# Recognition of a YecA family protein by a helical minibinder

The target was a YecA family protein from Gammaproteobacteria. Its binding site combined acidic helical surfaces with loops bearing methionine, leucine and proline. The binder was an 86-residue miniprotein that approached mainly through helices 1 and 4.

Target sequence: MNQMMNDAQLERLEDFLLAHLEEGCMPLDVAQGFLSAIVSGPQLIMPNQWLPNILGDTNFASNKEAKDIMELVMSLYSTTLAELENQDYAPMILSMEEGHEDDPLPLPYGWCEGYIIGWNMQGESALDDMAGDESAAMHLGPVAAFLMYEEDQLLNPPNETEHREAADQLANSAMALYEWWKPRRAAPTGC

Starting binder sequence: SAIERMLEQYETLYDIFRRALRARLGDDAPEGIDPAYVLREIVNKDSPEARALSRKERRQFIAASRALLRLQRVLRANGYADRLPY

Computed backbone of the complex, before any changes:
């Protein structure tokens, strides 16, 4: 079955998520980051478990709308999985122009927020395992640069140069962590 | 300091955000541009302002607004509320 999203489907989903942000929907960049972790980790997490994170407490206008939107979210899931499997993945990192478009500032916060939410759903042991392996842990660093954990504590706020460098690494981080889990997910005893 | 670096990051992003929004909305842009207001009233509503923005622009302003609000939350928690432009 072809599950790849076309542009019109992506636009429809995005418009819906944007219209329902106050009801708890994730913006599209957050949702893609979230699904990237969901498909990468050691657990098979079923749609009924992760759909509420993307859709919040949204009231659908009809059963048809609910079905249409859920199908679009499942298509985003399938597209994300296929891109990571093929190592042809680009995180949805938006950017802002600095006036005359000299050097747009990347905005990785949403994608990183979603990505970490997804890894937390994979379980505390998954994060611990990645953090405890030097080859996996190096790929968590660029993500961590954009997280703000506690009210009175700052993890690692980057300056602008570090910001741009970390943002540039996020695609490699996502793909590397997907690959790091792949043998561990499919056959734990054969790893 | 770490909080001073975060304040610098906030100020850089806010300046870009403010200038980009004024470039797109012109005289209709609010004087003190509050990211929470942008999310509630400009980009999440079916309004003339929202329709004036392209899909890419709406994504950018939503992402920037959310980033600013996250930075703002940490800055307030660390005693920098007086440094925020609103």
């Amino acid at each position: 079955m072809n599950q790849m999203m076309n542009d019109a489907q992506l636009e429809r989903l995005e418009d819906f998520l944007l219209a329902h942000l106050e009801e708890g929907c994730m913006p599209l960049d957050v949702a893609q980051g979230f699904l990237s972790a969901i498909v990468s980790g050691p657990q098979l997490i079923m749609p009924n478990q992760w759909l509420p994170n993307i859709l919040g407490d949204t009231n659908f206008a009809s059963n048809k709308e609910a079905k249409d939107i859920m199908e679009l979210v499942m298509s985003l899931y399938s597209t994300t999985l296929a891109e990571l499997e093929n190592q042809d993945y680009a995180p949805m990192i938006l950017s802002m122009e600095e006036g005359h478009e000299d050097d747009p500032l990347p905005l990785p916060y949403g994608w990183c927020e979603g990505y970490i939410i997804g890894w937390n759903m994979q379980g505390e042991s998954a994060l611990d395992d990645m953090a405890g392996d030097e080859s996996a842990a190096m790929h968590l660093g660029p993500v961590a640069a954009f997280l703000m954990y506690e009210e009175d504590q700052l993890l690692n706020p980057p300056n602008e140069t570090e910001h741009r460098e970390a943002a540039d690494q996020l695609a490699n981080s996502a793909m590397a962590l997907y690959e790091w889990w792949k043998p561990r997910r499919a056959a734990p005893t054969g790893c | 300091s770490a909080i001073e670096r975060m304040l610098e990051q906030y100020e850089t992003l806010y300046d870009i955000f403010r200038r980009a929004l004024r470039a797109r909305l012109g005289d209709d842009a609010p004087e003190g541009i509050d990211p929470a207001y942008v999310l509630r009233e400009i980009v999440n509503k079916d309004s003339p302002e929202a329709r004036a923005l392209s899909r890419k622009e709406r994504r950018q302003f939503i992402a920037a607004s959310r980033a600013l609000l996250r930075l703002q939350r940490v800055l307030r928690a660390n005693g920098y509320a007086d440094r925020l432009p609103y």

All structures and effects described here were predicted by computation, and none was tested experimentally. Each design introduced substitutions into the baseline, meaning the best binder up to that point.

## Helix 4 and its neighbours

What Arg5→Glu/Phe17→Arg/Arg40→Gly/Ala63→Ser did was sharply reduce predicted binding. In helix 1, Arg5 had paired with target Glu162 and hydrogen-bonded to the backbone of target Pro157, while Ala63 in helix 4 had rested against target Leu107. Phe17 and Arg40 had only grazed the site. Charge reversal beside a glutamate was a plausible liability, but no reliable complex emerged to show it.

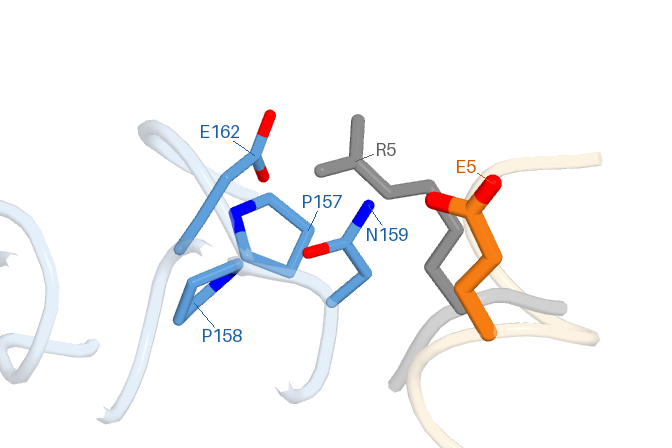
Arg5→Glu, overlaid on the earlier pose near target Pro157 and Glu162, with the old side chain gray, the new one orange and target residues blue. Dashes in these pictures mark polar contacts in a single prediction; the text goes by what most predictions agree on, which may be fewer bonds.

Checked in silico, Phe61→Gln/Ala77→Arg looked like an upgrade, and it became the baseline. Gln61 largely gave up the phenylalanine's packing against target Met96, while position 77 exchanged contact with target Glu151 for a salt bridge to target Glu150. A cation may have suited this acidic edge, although neither helix 4 substitution was tested alone.

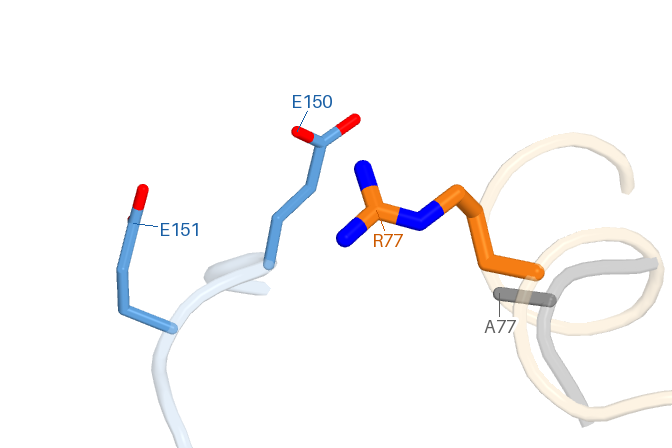
Ala77→Arg beside target Glu150 and Glu151.

Following Arg59→His, the modelled complex was less stable. In helix 4, arginine's salt bridge to target Glu14 gave way to hydrogen bonds with target Glu14 and Asp29. Elsewhere, binder Arg55 lost its own bridge to that glutamate, and binder Leu13 left target Leu107, suggesting a cost spread beyond the substituted position.

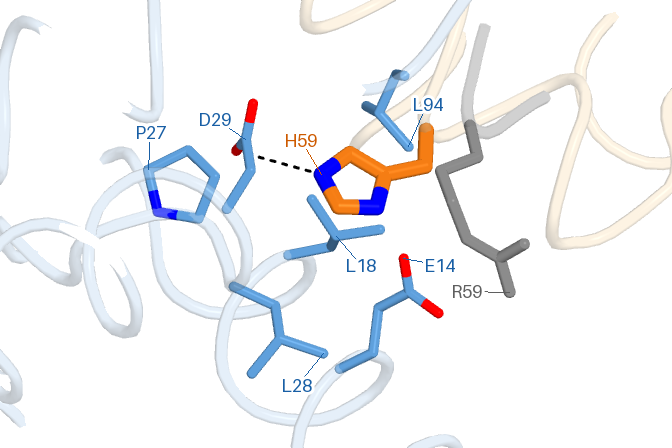
Arg59→His among target Glu14, Leu28, Asp29 and Leu94.

The Val43→Trp/Arg59→Lys/Gln60→Asp/Arg77→His variant looked, in prediction, like a far worse binder than the baseline. It could not be placed confidently on the target. Gln60 had packed against target Ser95 and Met96, and Arg77 had paired with target Glu150. A more negative charge facing an acidic site, or bulk at position 43 in helix 2, could have been responsible.

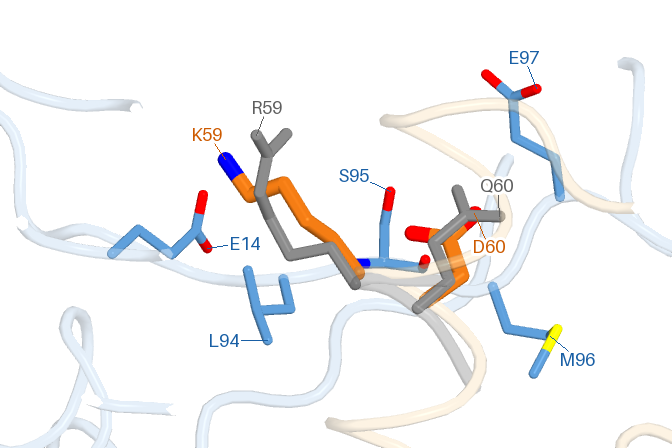
Gln60→Asp and Arg59→Lys near target Glu14, Ser95 and Met96.

The binder next received Ala20→Arg/Ala63→Phe/Arg70→Ser, and the computed outcome was a steep decline. Ala20 had lain at the fringe of target Met96, Ala63 against target Leu94, and Arg70 in a salt bridge with target Glu113. Serine could not replace that charge, and phenylalanine may have crowded helix 4, but the bound arrangement remained uncertain.

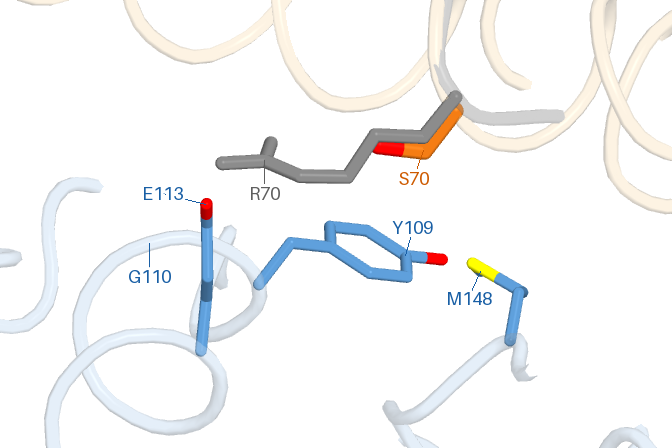
Arg70→Ser, overlaid on the earlier pose near target Tyr109, Glu113 and Met148.

What Leu71→Pro did was greatly weaken expected binding. Leucine had packed against target Met148, and the variant had no dependable bound structure. Proline lacks the backbone amide hydrogen that a helix needs, so it probably distorted helix 4 as well as removing nonpolar surface.

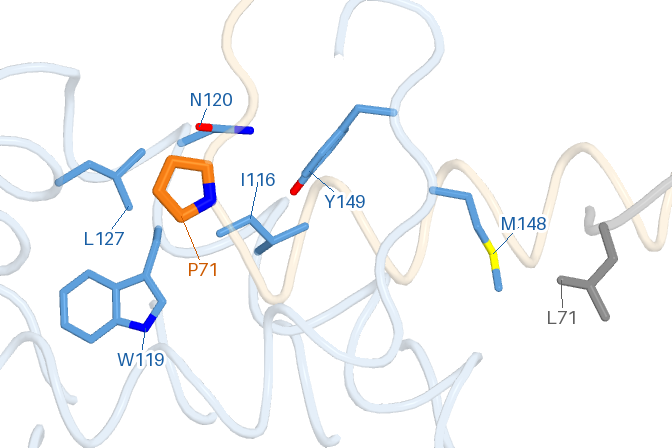
Leu71→Pro, overlaid on the earlier pose near target Met148 and Tyr149.

## Helix 1 and the patch around target Met148

Examined in silico, Met6→Leu looked like an upgrade and was carried forward. Methionine had touched target Leu155 and Pro157, whereas leucine kept only the proline contact. The contacts did not explain the gain, although a less flexible side chain may have cost less to immobilize.

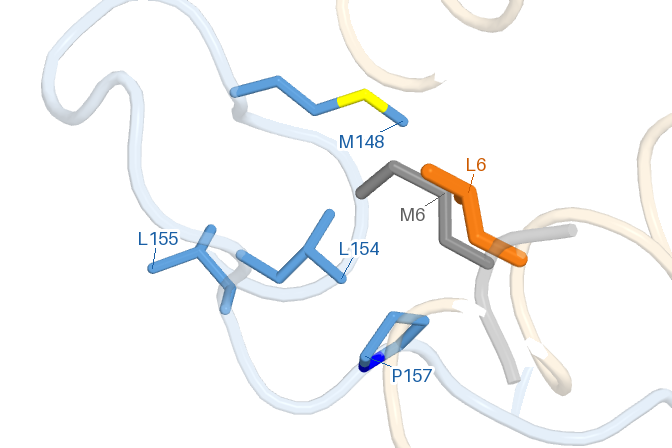
Met6→Leu near target Met148, Leu155 and Pro157.

Following Arg22→Ala, the complex was predicted to be less stable. Neither side chain at this helix 1 position made lasting contact with the target, but binder Arg58 lost its salt bridge to target Asp15. The effect was presumably indirect.

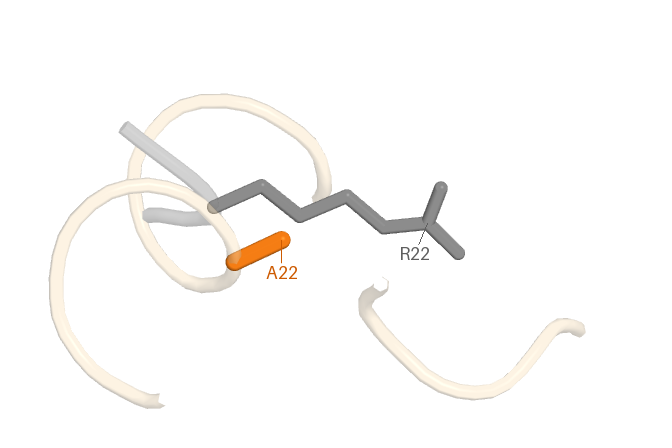
Arg22→Ala, with no target residue close enough to be drawn.

The Asp28→Gly/Ile42→Leu/Leu71→Phe variant looked like a better binder in the model and replaced the baseline. Positions 28, in a loop, and 42, in helix 2, stayed clear of the target. Phe71 retained target Met148 and also reached target Tyr109, while binder Val43 settled against target Leu18. The broader aromatic ring was an attractive explanation, though its contribution was not isolated.

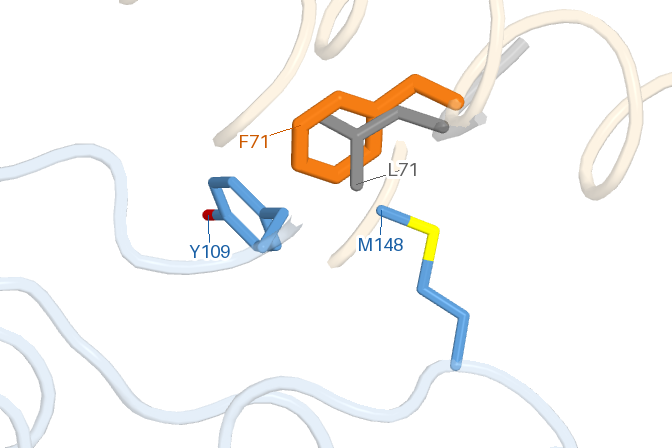
Leu71→Phe with target Tyr109 and Met148.

## The target's acidic N-terminal helix

The substitutions Ala2→Ile/Arg19→Phe/Arg55→Tyr/Ile62→Ser were introduced, and predicted binding fell steeply. In helix 4, Arg55 had bridged target Glu11, Glu14 and Asp15, and Ile62 had covered target Leu18. In helix 1, Arg19 had paired with target Glu98, and Ala2 had touched target Leu154. No credible complex remained, plausibly because charge pairing and hydrophobic cover were removed together.

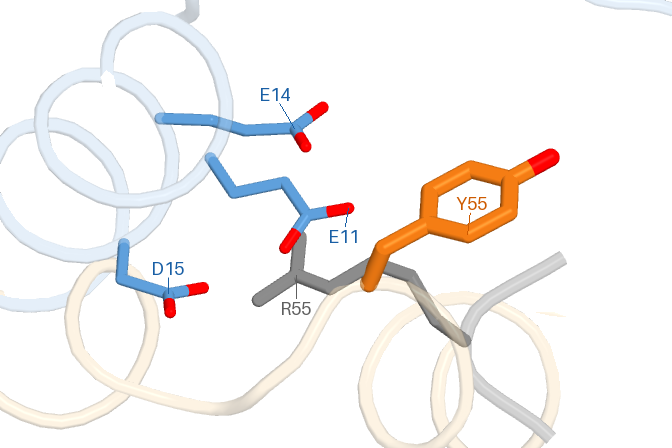
Arg55→Tyr, overlaid on the earlier pose near target Glu11, Glu14 and Asp15.

What Leu6→Lys/Phe17→Tyr/Val43→Glu/Arg58→Val did was severely reduce computed binding. Leu6 had lain against target Met148 and Pro157, and Val43 against target Leu18, so the new charges may have been ill suited to these nonpolar partners. Valine also could not keep Arg58's bridge to target Asp15. The new geometry was too uncertain to interpret.

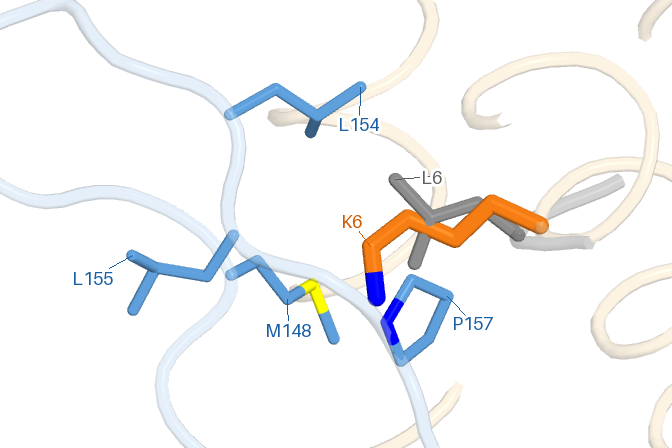
Leu6→Lys, overlaid on the earlier pose near target Met148 and Pro157.

Checked computationally, Ile3→Phe/Val43→Trp looked like a major downgrade. Phe3 in helix 1 packed against target Leu154, and binder Leu6 moved from target Met148 to Leu155. Trp43 met target Glu22 in place of Leu18. Either large ring may have displaced better-matched hydrophobic packing.

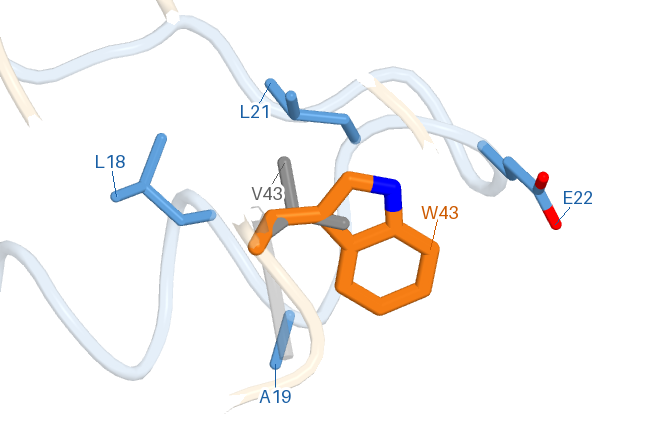
Val43→Trp near target Leu18, Leu21 and Glu22.

Following Arg59→Glu, the modelled complex was about as stable as before, and the baseline was retained. Glu59 brought a like charge close to target Glu14, which lost its bridges to binder positions 59 and 55, while binder Lys45 gained contact with target Asp15. Those bridges therefore seemed dispensable, and their loss alone could not explain the earlier histidine result.

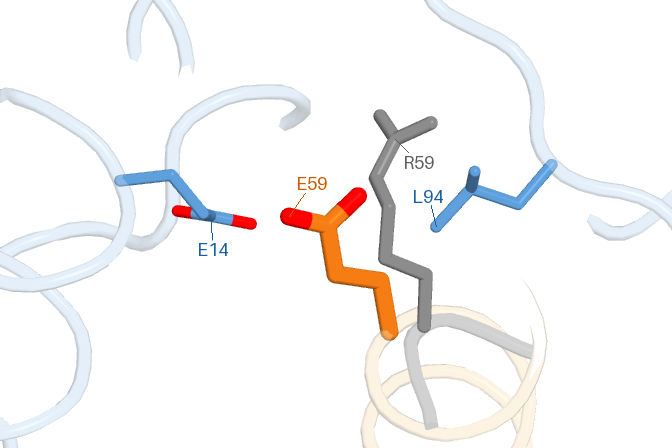
Arg59→Glu beside target Glu14 and Leu94.

The Val43→Ala/Ala64→Leu/Arg77→Ala variant was predicted to bind neither better nor worse than the baseline and was not kept. Ala43 withdrew from target Leu18, and position 77 lost a salt bridge, by then to target Asp152. Binder Arg19 also parted from target Glu98. New packing may have compensated: Leu64 in helix 4 reached target Leu107 as well as Met96, and binder Leu39 met target Leu21.

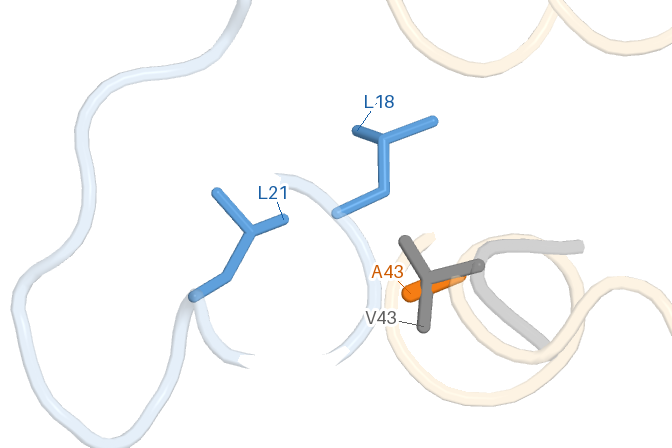
Val43→Ala near target Leu18 and Leu21.

## Polar contacts and the surrounding scaffold

Helix 4 was altered by Lys56→Arg/Arg66→His, with essentially no change in predicted binding, so the baseline stood. Arg56 preserved the salt bridge to target Glu97. His66 still packed against target Pro27 but lacked arginine's bridge to target Asp29, suggesting that this ion pair contributed little.

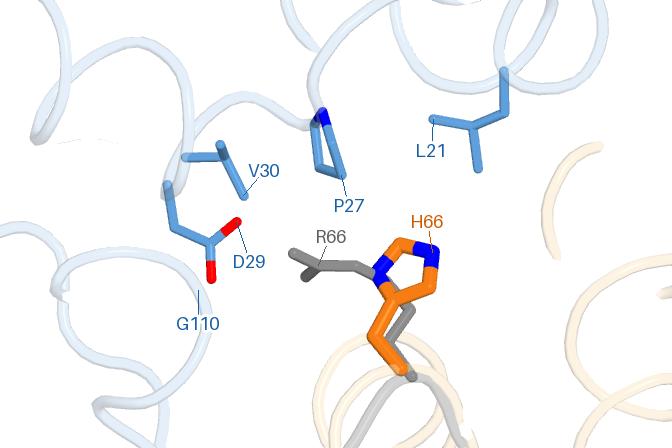
Arg66→His near target Pro27 and Asp29.

What Ala2→Met/Arg59→Lys/Ala63→Leu/Asn78→Tyr did was drastically lower expected binding. The alanines had fitted against target Leu154 and Leu94 respectively, and Asn78 in helix 4 had hydrogen-bonded to target Tyr149. Larger side chains may have held the surfaces apart, but without a trustworthy complex the cause stayed open.

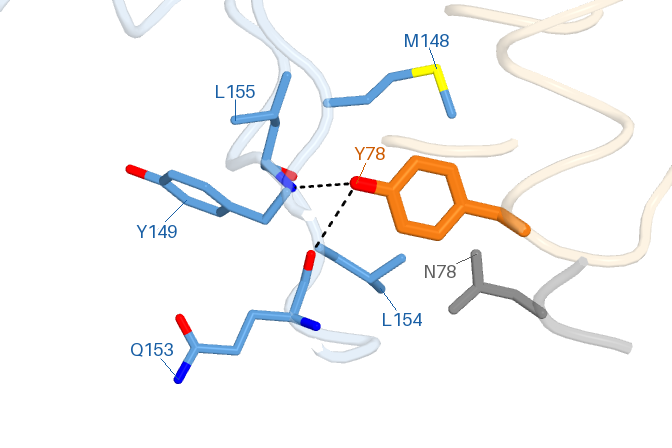
Asn78→Tyr near target Met148, Tyr149 and Leu154.

Assessed in silico, Gln9→Glu/Lys45→Thr/Arg55→Leu/Arg70→Lys looked like a substantial downgrade. The binder shifted, and position 9 in helix 1 traded a hydrogen bond to the backbone of target Pro158 for bonds to target Tyr109 and His163. Lys70 kept the bridge to target Glu113, but Leu55 merely touched target Glu11, without arginine's salt bridges. Weaker attraction to the acidic surface was a likely contributor.

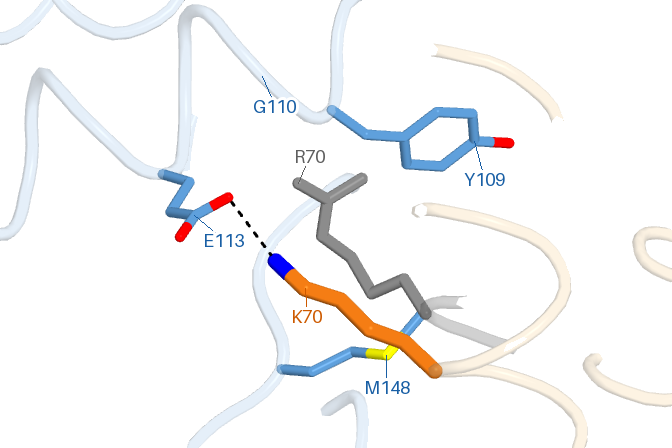
Arg70→Lys near target Tyr109, Glu113 and Met148.

Following Arg18→Phe/Leu21→Trp/Arg22→Ala/Asn44→Asp, the predicted complex was more stable, and this design became the baseline. None of these helix 1 or loop positions held steady contact with the target, before or after. Binder Gln9 gained packing against target Pro157, and binder Lys45 against target Asp15, while binder Gln60 shifted from target Ser95 to Met96. An indirect adjustment of the scaffold was possible. Because Arg22→Ala had been unfavorable alone, its cost was evidently outweighed or depended on context.

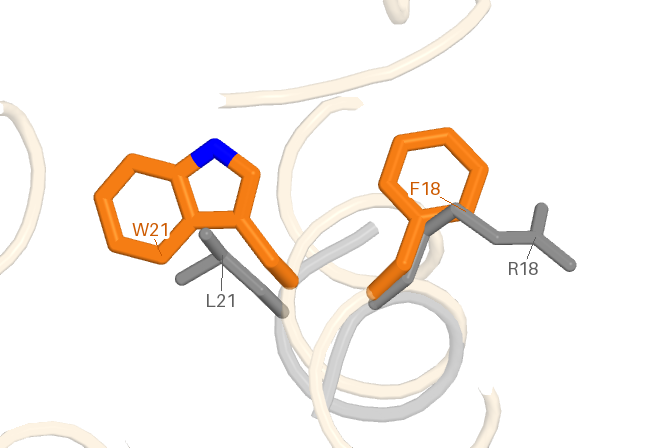
Arg18→Phe and Leu21→Trp, with no target residue close enough to be drawn.

## The interface as a whole

That last design was the best overall, with far better predicted binding than the starting binder. It combined Phe61→Gln/Ala77→Arg, Met6→Leu, Asp28→Gly/Ile42→Leu/Leu71→Phe and Arg18→Phe/Leu21→Trp/Arg22→Ala/Asn44→Asp in a confidently modelled complex.

Final binder sequence: SAIERLLEQYETLYDIFFRAWAARLGDGAPEGIDPAYVLRELVDKDSPEARALSRKERRQQIAASRALLRFQRVLRRNGYADRLPY

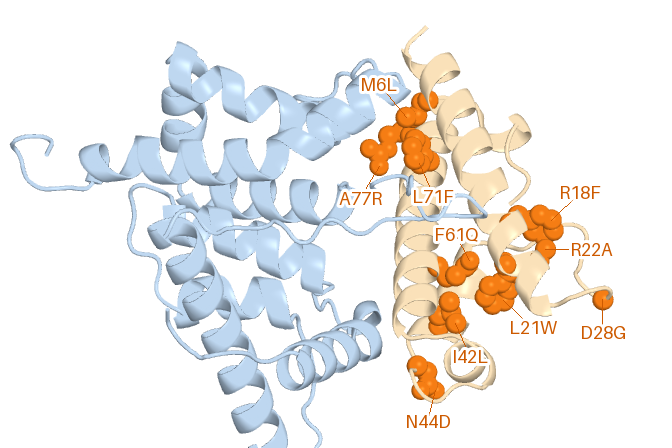
The final complex, with the target pale blue, the binder pale orange and side chains that differ from the start as orange spheres.

The predictions favored nonpolar packing bordered by positive charge. Binder Leu6, Phe71 and Val74 gathered around target Met148, with the aromatic ring extending to target Tyr109, while the aliphatic Val43 and Ile62 covered target Leu18. Binder Arg55 and Arg58 met the target's acidic N-terminal helix, Lys56 paired with target Glu97, and Arg70 with target Glu113. Not every ion pair seemed necessary, since those at binder positions 59 and 66 could be lost with little predicted effect, although histidine at 59 was disfavored.

The predictions also favored keeping alanine at binder position 63, a compact nonpolar residue at 43, and helix 4 free of proline at 71. They argued against placing charges on the nonpolar contacts or removing the positive charge at 55, 58 or 70. Most of these warnings came from combined substitutions, so they were less certain for any single position.